An antibody Fv against a Salicibibacter DUF1642 protein

A tryptophan on a short helical stretch sits at the heart of this site, flanked by other aromatic side chains, an arginine and several acidic residues. The target is a DUF1642 domain-containing protein from Salicibibacter, possibly just one domain of it, and the binder is an antibody Fv. All structures and outcomes here are computed predictions of the interface, not measurements.

Target sequence: MEIKKPVLTKEQAECLDYWGRWDRIKDEMVLQHLSKKWGSKEDKCLNDLSNKDFITAVYYGYEVEKTPEEAAKQYYDCLSNGQRFSVTKTLNILGIEVGGINKDVGE

Starting heavy and light chains: VH: QVQLVQSGAEVRKPGASVKVSCKASGDTFSNYEISWVRQAPGQGLEWMGSIELMFGETAYAQKFQGRVTITADESTSTAYMELSSLRSEDTAIYYCARLASPFFKSSSWGKGTLVTVSS VL: DIQMTQSPSTLSASIGDRVTITCRASEGISSYLAWYQQKPGKAPKLLIYKASNLASGAPSRFSGSGSGTDFTLTISSLQPDDFATYYCQQDKRFPYTFGGGTKLEIK

Predicted structure:
């Protein structure tokens, strides 16, 4: 049975990325979410997650919300060279710049 | 805002131990990470280890593993760093700090504790 | 361990100059990079977090850029108060590591 990963905000993902660097606290994090909730200005965003979504994110992983530009780049990266050329040309015609497609990514 | 107040300067002989305290005030202590960073005279900054204060987990630099113990007392909002088997090259200023990250978005540093190790 | 290589180790500059200091990580650290300023006899002070975010209380002439492995701290117009040593620090994963520092001196 495949577990559906929740989609987190970027702020929520940064929270879980921080706590994930510590090895042995996953169970403690779940206990905190279930009983005490998160009280700091850094952690409060986690309170918007349901218990199911929080537990799933901690043990099974999560996806992070994407901007339209990030979603376009992800799609572009899966394309053939011919398809990539068409996307780039379309963006240029529309005057839309997307980093990693038709706009140089900073060095 | 957290303020970090460190204990005073220490002098030790080689082979001894030293324990430096770092008292935090301001925000809730249990939601903080306290790091210990040292700086030998004329040298750069060197991370020794950290403790996260919500669940009590620690991480240490491998160089200090086995010689450093970082603890906290939530009831007094105080973190401690104990360094054992001191050598002359351990002479340094020892800072406690909450280091910045995408998560914390700010930083606070104690004023430092000079530890001098001399024969 | 992630090594942080700062350059230059010493930089001489005049008031009003545009100054850049670079930091290179031995592996990708996304934007998990902070810049600290330290004056003799004082604790370090945060200037930049998350590679490019100006810390509260830091002068607006400071800016940070980069992601991945290559990062830059820029001072747009050097002031007398800016003569100090600058350190980058990665907070991607343990062990946290600092660059070797860049001492900025008056020419």

Numbering runs sequentially along each chain, without a standard antibody scheme. The central tryptophan is target W19, with Y18, R21 and W22 close by. Each round mutates the running best, initially the starting design, and is compared with it.

Round 1 combines heavy-chain M54→L and F55→Y, and is predicted to impair binding severely. In CDR-H2, M54 lies against target W19, Q32 and W38, while F55 reaches those same residues as well as I25, E28 and M29. The variant cannot be placed reliably on the target. Tyrosine's hydroxyl may fit badly in this largely nonpolar patch, but the round cannot separate the two mutations.

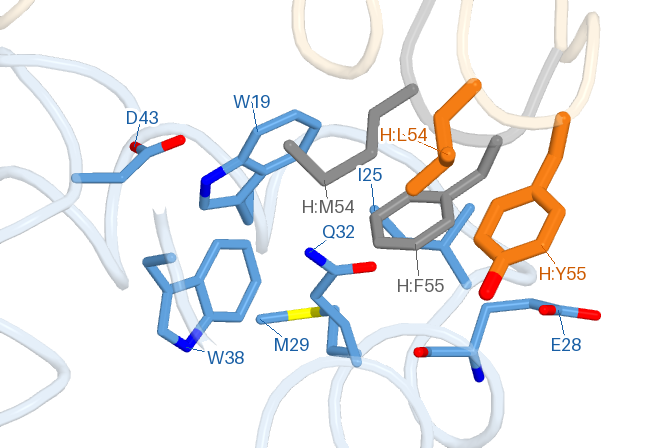
Heavy-chain M54→L and F55→Y overlaid on the earlier pose near target W19, Q32 and W38, with old side chains gray, new ones orange and target residues blue. Throughout, dashed lines are the polar contacts of just the one model drawn; the text counts only contacts that most of the models share.

Round 2 makes heavy-chain E33→D, with essentially no change in predicted binding. This CDR-H1 glutamate hydrogen-bonds to target Y18 and rests against W22. Aspartate keeps both interactions and adds packing on Y18, so the shorter acid seems to do the same job. The running best retains E33.

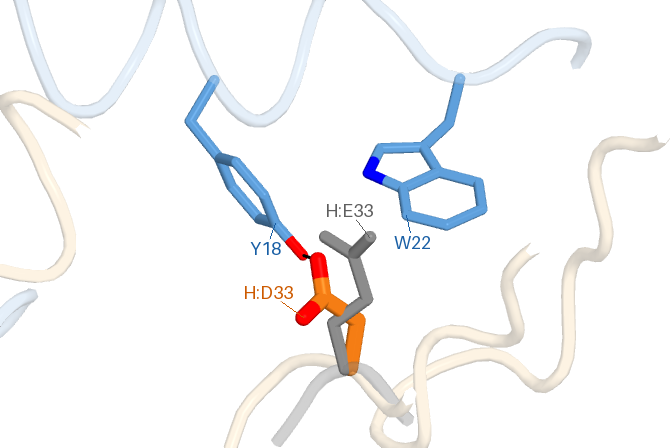
Heavy-chain E33→D beside target Y18 and W22.

In round 3, heavy-chain F55→L is predicted to impair binding sharply. The ring's broad contact with target W19, W38 and their neighbours gives way to a model with no trustworthy pose. Leucine is still hydrophobic, which suggests that the patch also needs the size or flat face of phenylalanine.

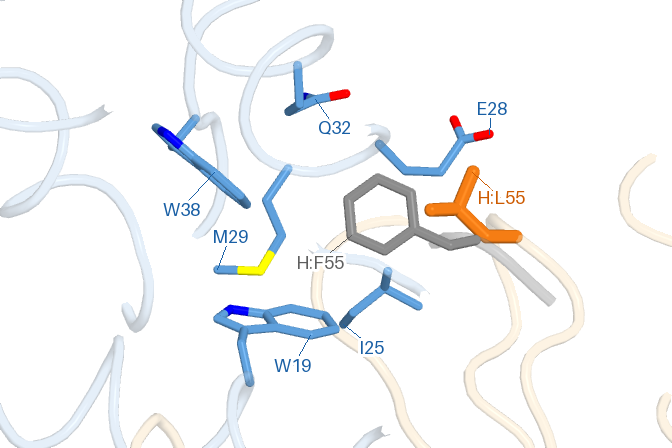
Heavy-chain F55→L overlaid on the earlier pose, among target W19, I25, M29 and W38.

Round 4 makes the same substitution in CDR-H3, heavy-chain F104→L, and predicted binding holds steady. The phenylalanine packs against target Y18, whereas leucine only grazes E42. This ring apparently contributes little that the interface cannot spare, though F104 stays.

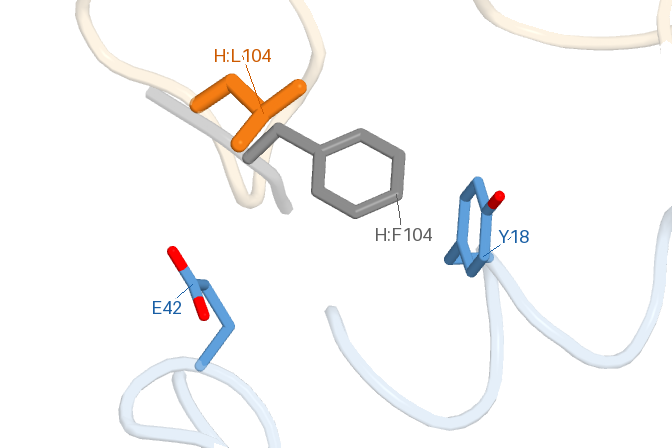
Heavy-chain F104→L with target Y18 and E42.

Light-chain F94→Q, in round 5, is predicted to impair binding greatly. From CDR-L3, F94 lies against target R21 and W22, and with glutamine no dependable pose emerges. An aromatic face suits both arginine's flat, charged group and tryptophan's rings, and a flexible polar amide is probably a poor substitute.

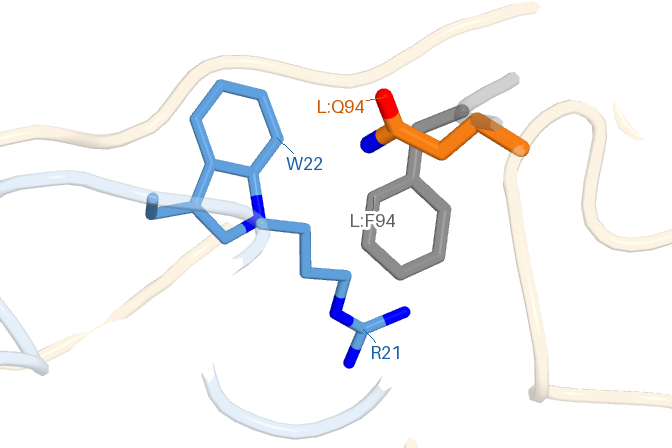
Light-chain F94→Q next to target R21 and W22.

Round 6 tests heavy-chain F55→G, and the prediction is a severe impairment of binding. Glycine removes the entire side chain that covers the target patch from W19 to W38, and the complex cannot be modelled with confidence. Lost packing is the likely cause, as with leucine, and the backbone may also become looser.

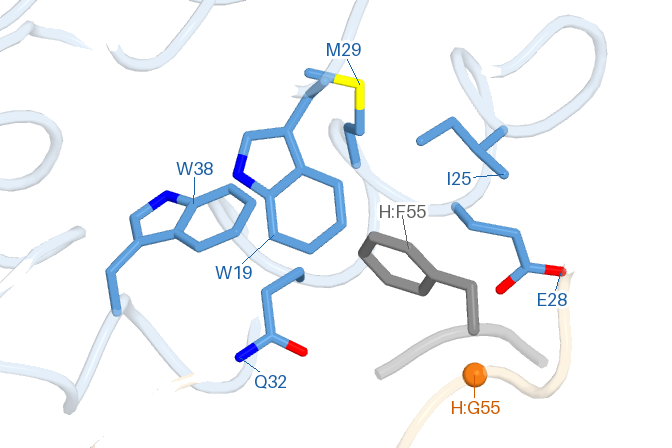
Heavy-chain F55→G overlaid on the earlier pose, facing target W19, I25, M29 and W38.

With light-chain Y32→L in round 7, predicted binding is about the same. The CDR-L1 tyrosine hydrogen-bonds to target D17, while leucine merely brushes D17 and R21. Elsewhere, light-chain K92 gains a backbone hydrogen bond to target R21, which may offset the loss. The starting design remains the running best.

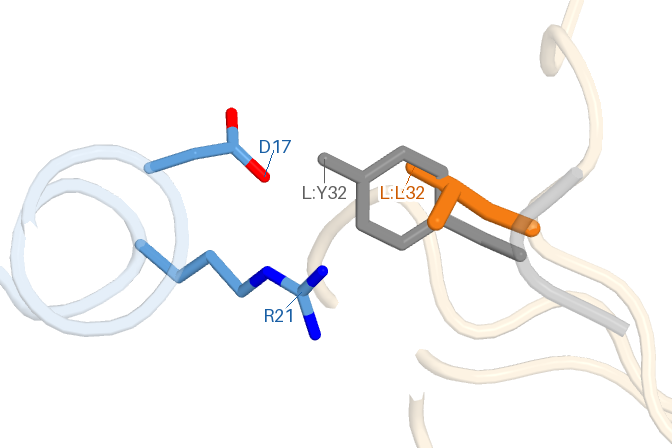
Light-chain Y32→L near target D17 and R21.

Round 8 pairs heavy-chain M54→L with P102→Y, and is predicted to improve binding. Leucine preserves methionine's contacts with target W19, Q32 and W38. In CDR-H3, proline hardly reaches target E14, but tyrosine packs against it and donates a hydrogen bond, a natural match for a carboxylate. That new contact is a plausible source of the gain, although neither mutation is tested alone. Both enter the running best.

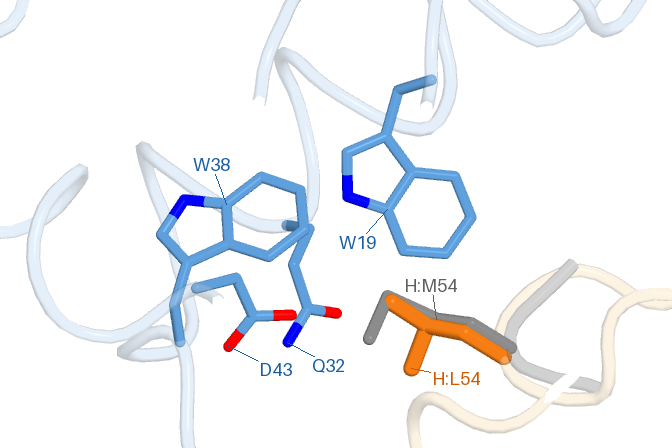
Heavy-chain M54→L against target W19, Q32 and W38.

Round 9 brings together heavy-chain F55→R and light-chain K50→I, which are predicted to impair binding drastically. No reliable pose is found. In the running best, F55 still covers target W19, I25, E28, M29 and Q32, while K50 in CDR-L2 only skims E14, its salt-bridge partner in the starting design. Putting a charge in place of the ring seems the likelier problem, but K50→I may contribute.

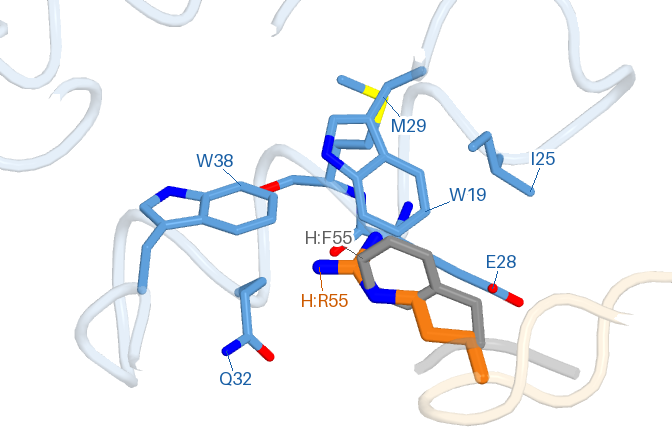
Heavy-chain F55→R overlaid on the earlier pose, near target W19, I25, E28 and M29.

For round 10 the mutation is heavy-chain F103→H, and binding is predicted to improve. Like phenylalanine, histidine packs against target C15, Y18 and E42, and it adds a hydrogen bond to D43. A ring with nitrogen donors appears well suited to a spot where an aromatic surface meets acidic side chains. H103 is carried forward.

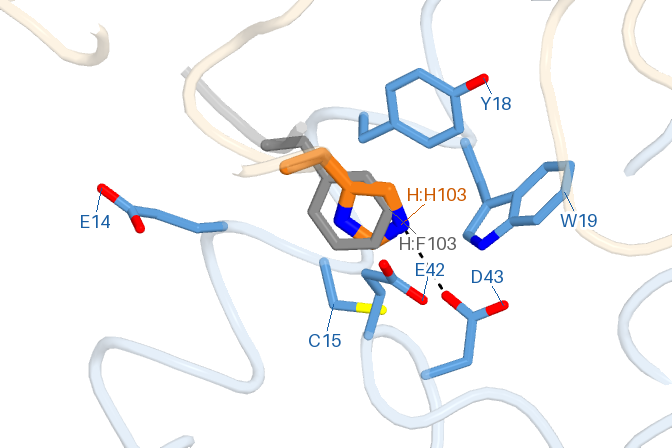
Heavy-chain F103→H among target C15, Y18, E42 and D43.

Round 11, light-chain Y96→W, is predicted to impair binding. This CDR-L3 tyrosine hydrogen-bonds to target R21, whereas tryptophan only packs against it. The indole has no oxygen to accept a hydrogen bond from arginine, which probably explains the setback. Light-chain Y32 picks up a hydrogen bond to target D17, but Y96 is kept.

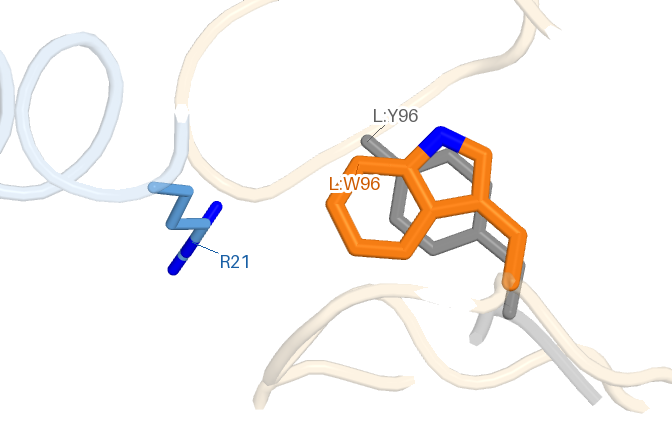
Light-chain Y96→W beside target R21.

In round 12, heavy-chain F55→Y and H103→D together are predicted to impair binding heavily. The variant has no convincing pose. Aspartate replaces the ring that hydrogen-bonds to target D43 with a negative charge near both D43 and E42, while tyrosine again brings a hydroxyl to the W19 patch. Either could be responsible, and F55→Y has not appeared on its own.

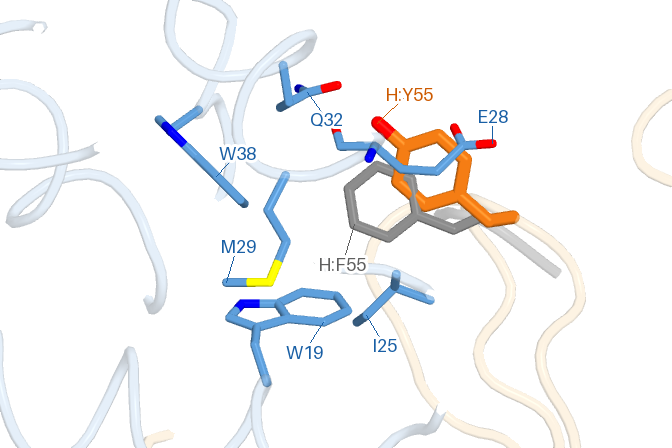
Heavy-chain F55→Y overlaid on the earlier pose, with target W19, I25, M29 and W38.

Round 13 tries light-chain Y32→I and leaves predicted binding practically unchanged. In the running best, the tyrosine hydrogen-bonds to target E14, and isoleucine makes no consistent contact. Together with the leucine result, this suggests that Y32's hydrogen bond, which shifts between acidic partners, is dispensable. The mutation is not adopted.

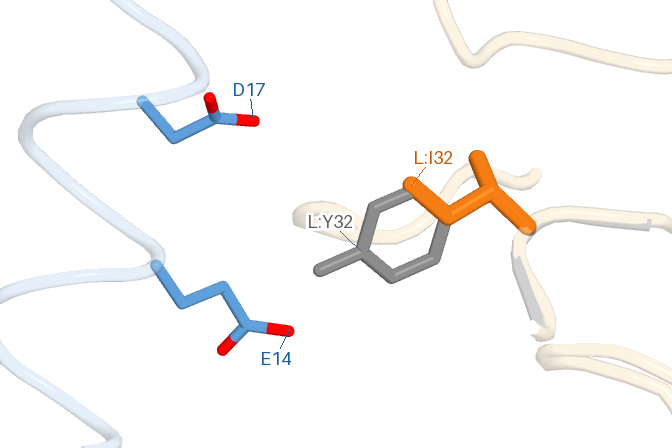
Light-chain Y32→I near target E14 and D17.

Heavy-chain E52→M, in round 14, makes no real difference to predicted binding. The CDR-H2 glutamate packs against target W19 and W22, and methionine does likewise while also reaching Y18. The position seems to supply a surface for these rings, with little dependence on charge. E52 remains.

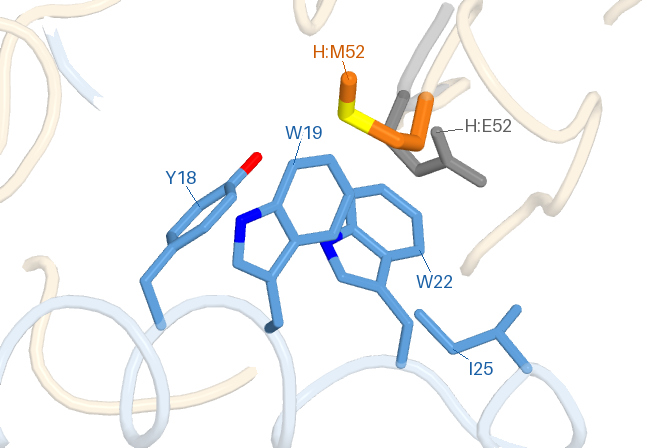
Heavy-chain E52→M against target Y18, W19 and W22.

Round 15 introduces heavy-chain L54→P, which is predicted to impair binding. Leucine packs against target W19 and W38, but proline makes only glancing contact with W19 and Q32. Its short, closed side chain probably cannot span the tryptophans, and it may constrain the loop. Heavy-chain E33 gains packing on target Y18, yet the running best keeps L54.

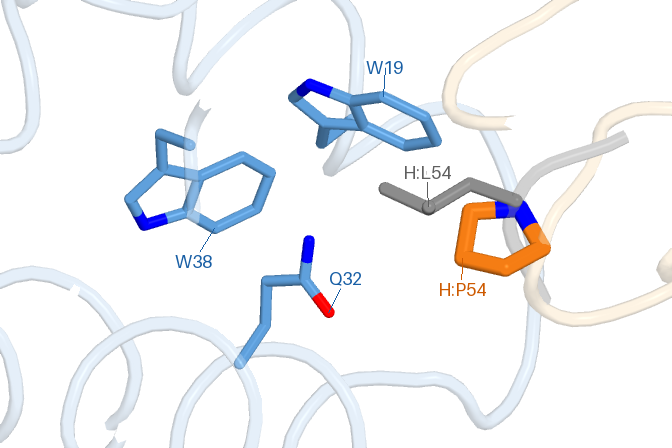
Heavy-chain L54→P with target W19, Q32 and W38.

In round 16, heavy-chain E57→A is predicted to improve binding. This CDR-H2 glutamate lies against target W22 and I25, and alanine touches only W22, so the contacts alone do not explain the gain. The starting design's salt bridge from E57 to target R24 is already absent in the running best. Removing an unpaired charge from nonpolar surroundings may therefore help. A57 joins the running best.

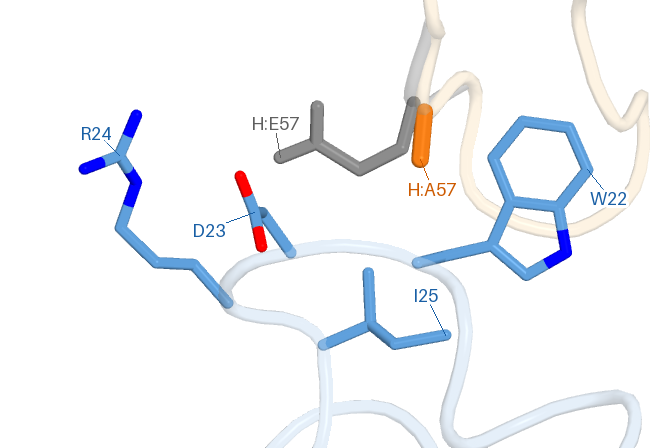
Heavy-chain E57→A near target W22, R24 and I25.

Round 17 combines heavy-chain L54→I and Y102→D, and binding is predicted to be impaired. Leucine contacts target W19, Q32 and W38, while isoleucine keeps only W19. By now Y102 packs against target E14, Y18 and R21, and hydrogen-bonds to D17, R21 and the backbone of Y18. Aspartate scarcely touches E14 and may be repelled by it. Light-chain Y32 switches its hydrogen bond from target E14 to D17, and light-chain D91 gains a salt bridge to target R21. Both mutations shed contacts, so the loss cannot be assigned to either, and neither is kept.

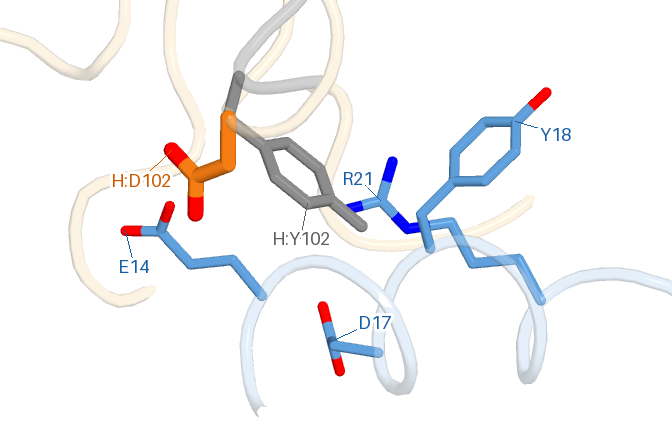
Heavy-chain Y102→D among target E14, D17, Y18 and R21.

The best design overall is the one from round 16, carrying heavy-chain M54→L, E57→A, P102→Y and F103→H with an unchanged light chain. It is predicted to improve binding greatly over the start, and its interface is modelled with confidence.

Final sequences: VH: QVQLVQSGAEVRKPGASVKVSCKASGDTFSNYEISWVRQAPGQGLEWMGSIELLFGATAYAQKFQGRVTITADESTSTAYMELSSLRSEDTAIYYCARLASYHFKSSSWGKGTLVTVSS VL: DIQMTQSPSTLSASIGDRVTITCRASEGISSYLAWYQQKPGKAPKLLIYKASNLASGAPSRFSGSGSGTDFTLTISSLQPDDFATYYCQQDKRFPYTFGGGTKLEIK

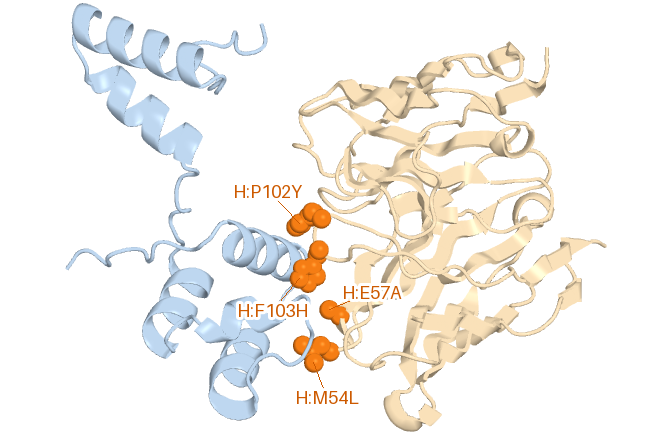
The final complex, with the target pale blue, the binder pale orange and side chains that differ from the start as orange spheres.

For this target, the predictions favor two aromatic anchors: heavy-chain F55 on the patch around target W19 and W38, and light-chain F94 against target R21 and W22. Every variant that replaces either loses its reliable pose, although tyrosine and arginine at heavy-chain 55 appear only alongside other mutations. Heavy-chain 54 seems to need a hydrophobic side chain with the reach of leucine or methionine, and heavy-chain 57 does better with alanine than glutamate.

Toward the target's acidic residues, the predictions favor rings that also make hydrogen bonds: heavy-chain H103 by target D43 and, with less direct evidence, heavy-chain Y102 by target E14 and D17. Light-chain Y96 supplies a hydroxyl for target R21. Heavy-chain 33, 52 and 104 and light-chain 32 tolerate the substitutions tried. The changes to avoid are loss of either phenylalanine anchor, proline at heavy-chain 54, tryptophan at light-chain 96 and, probably, negative charge at heavy-chain 102 or 103.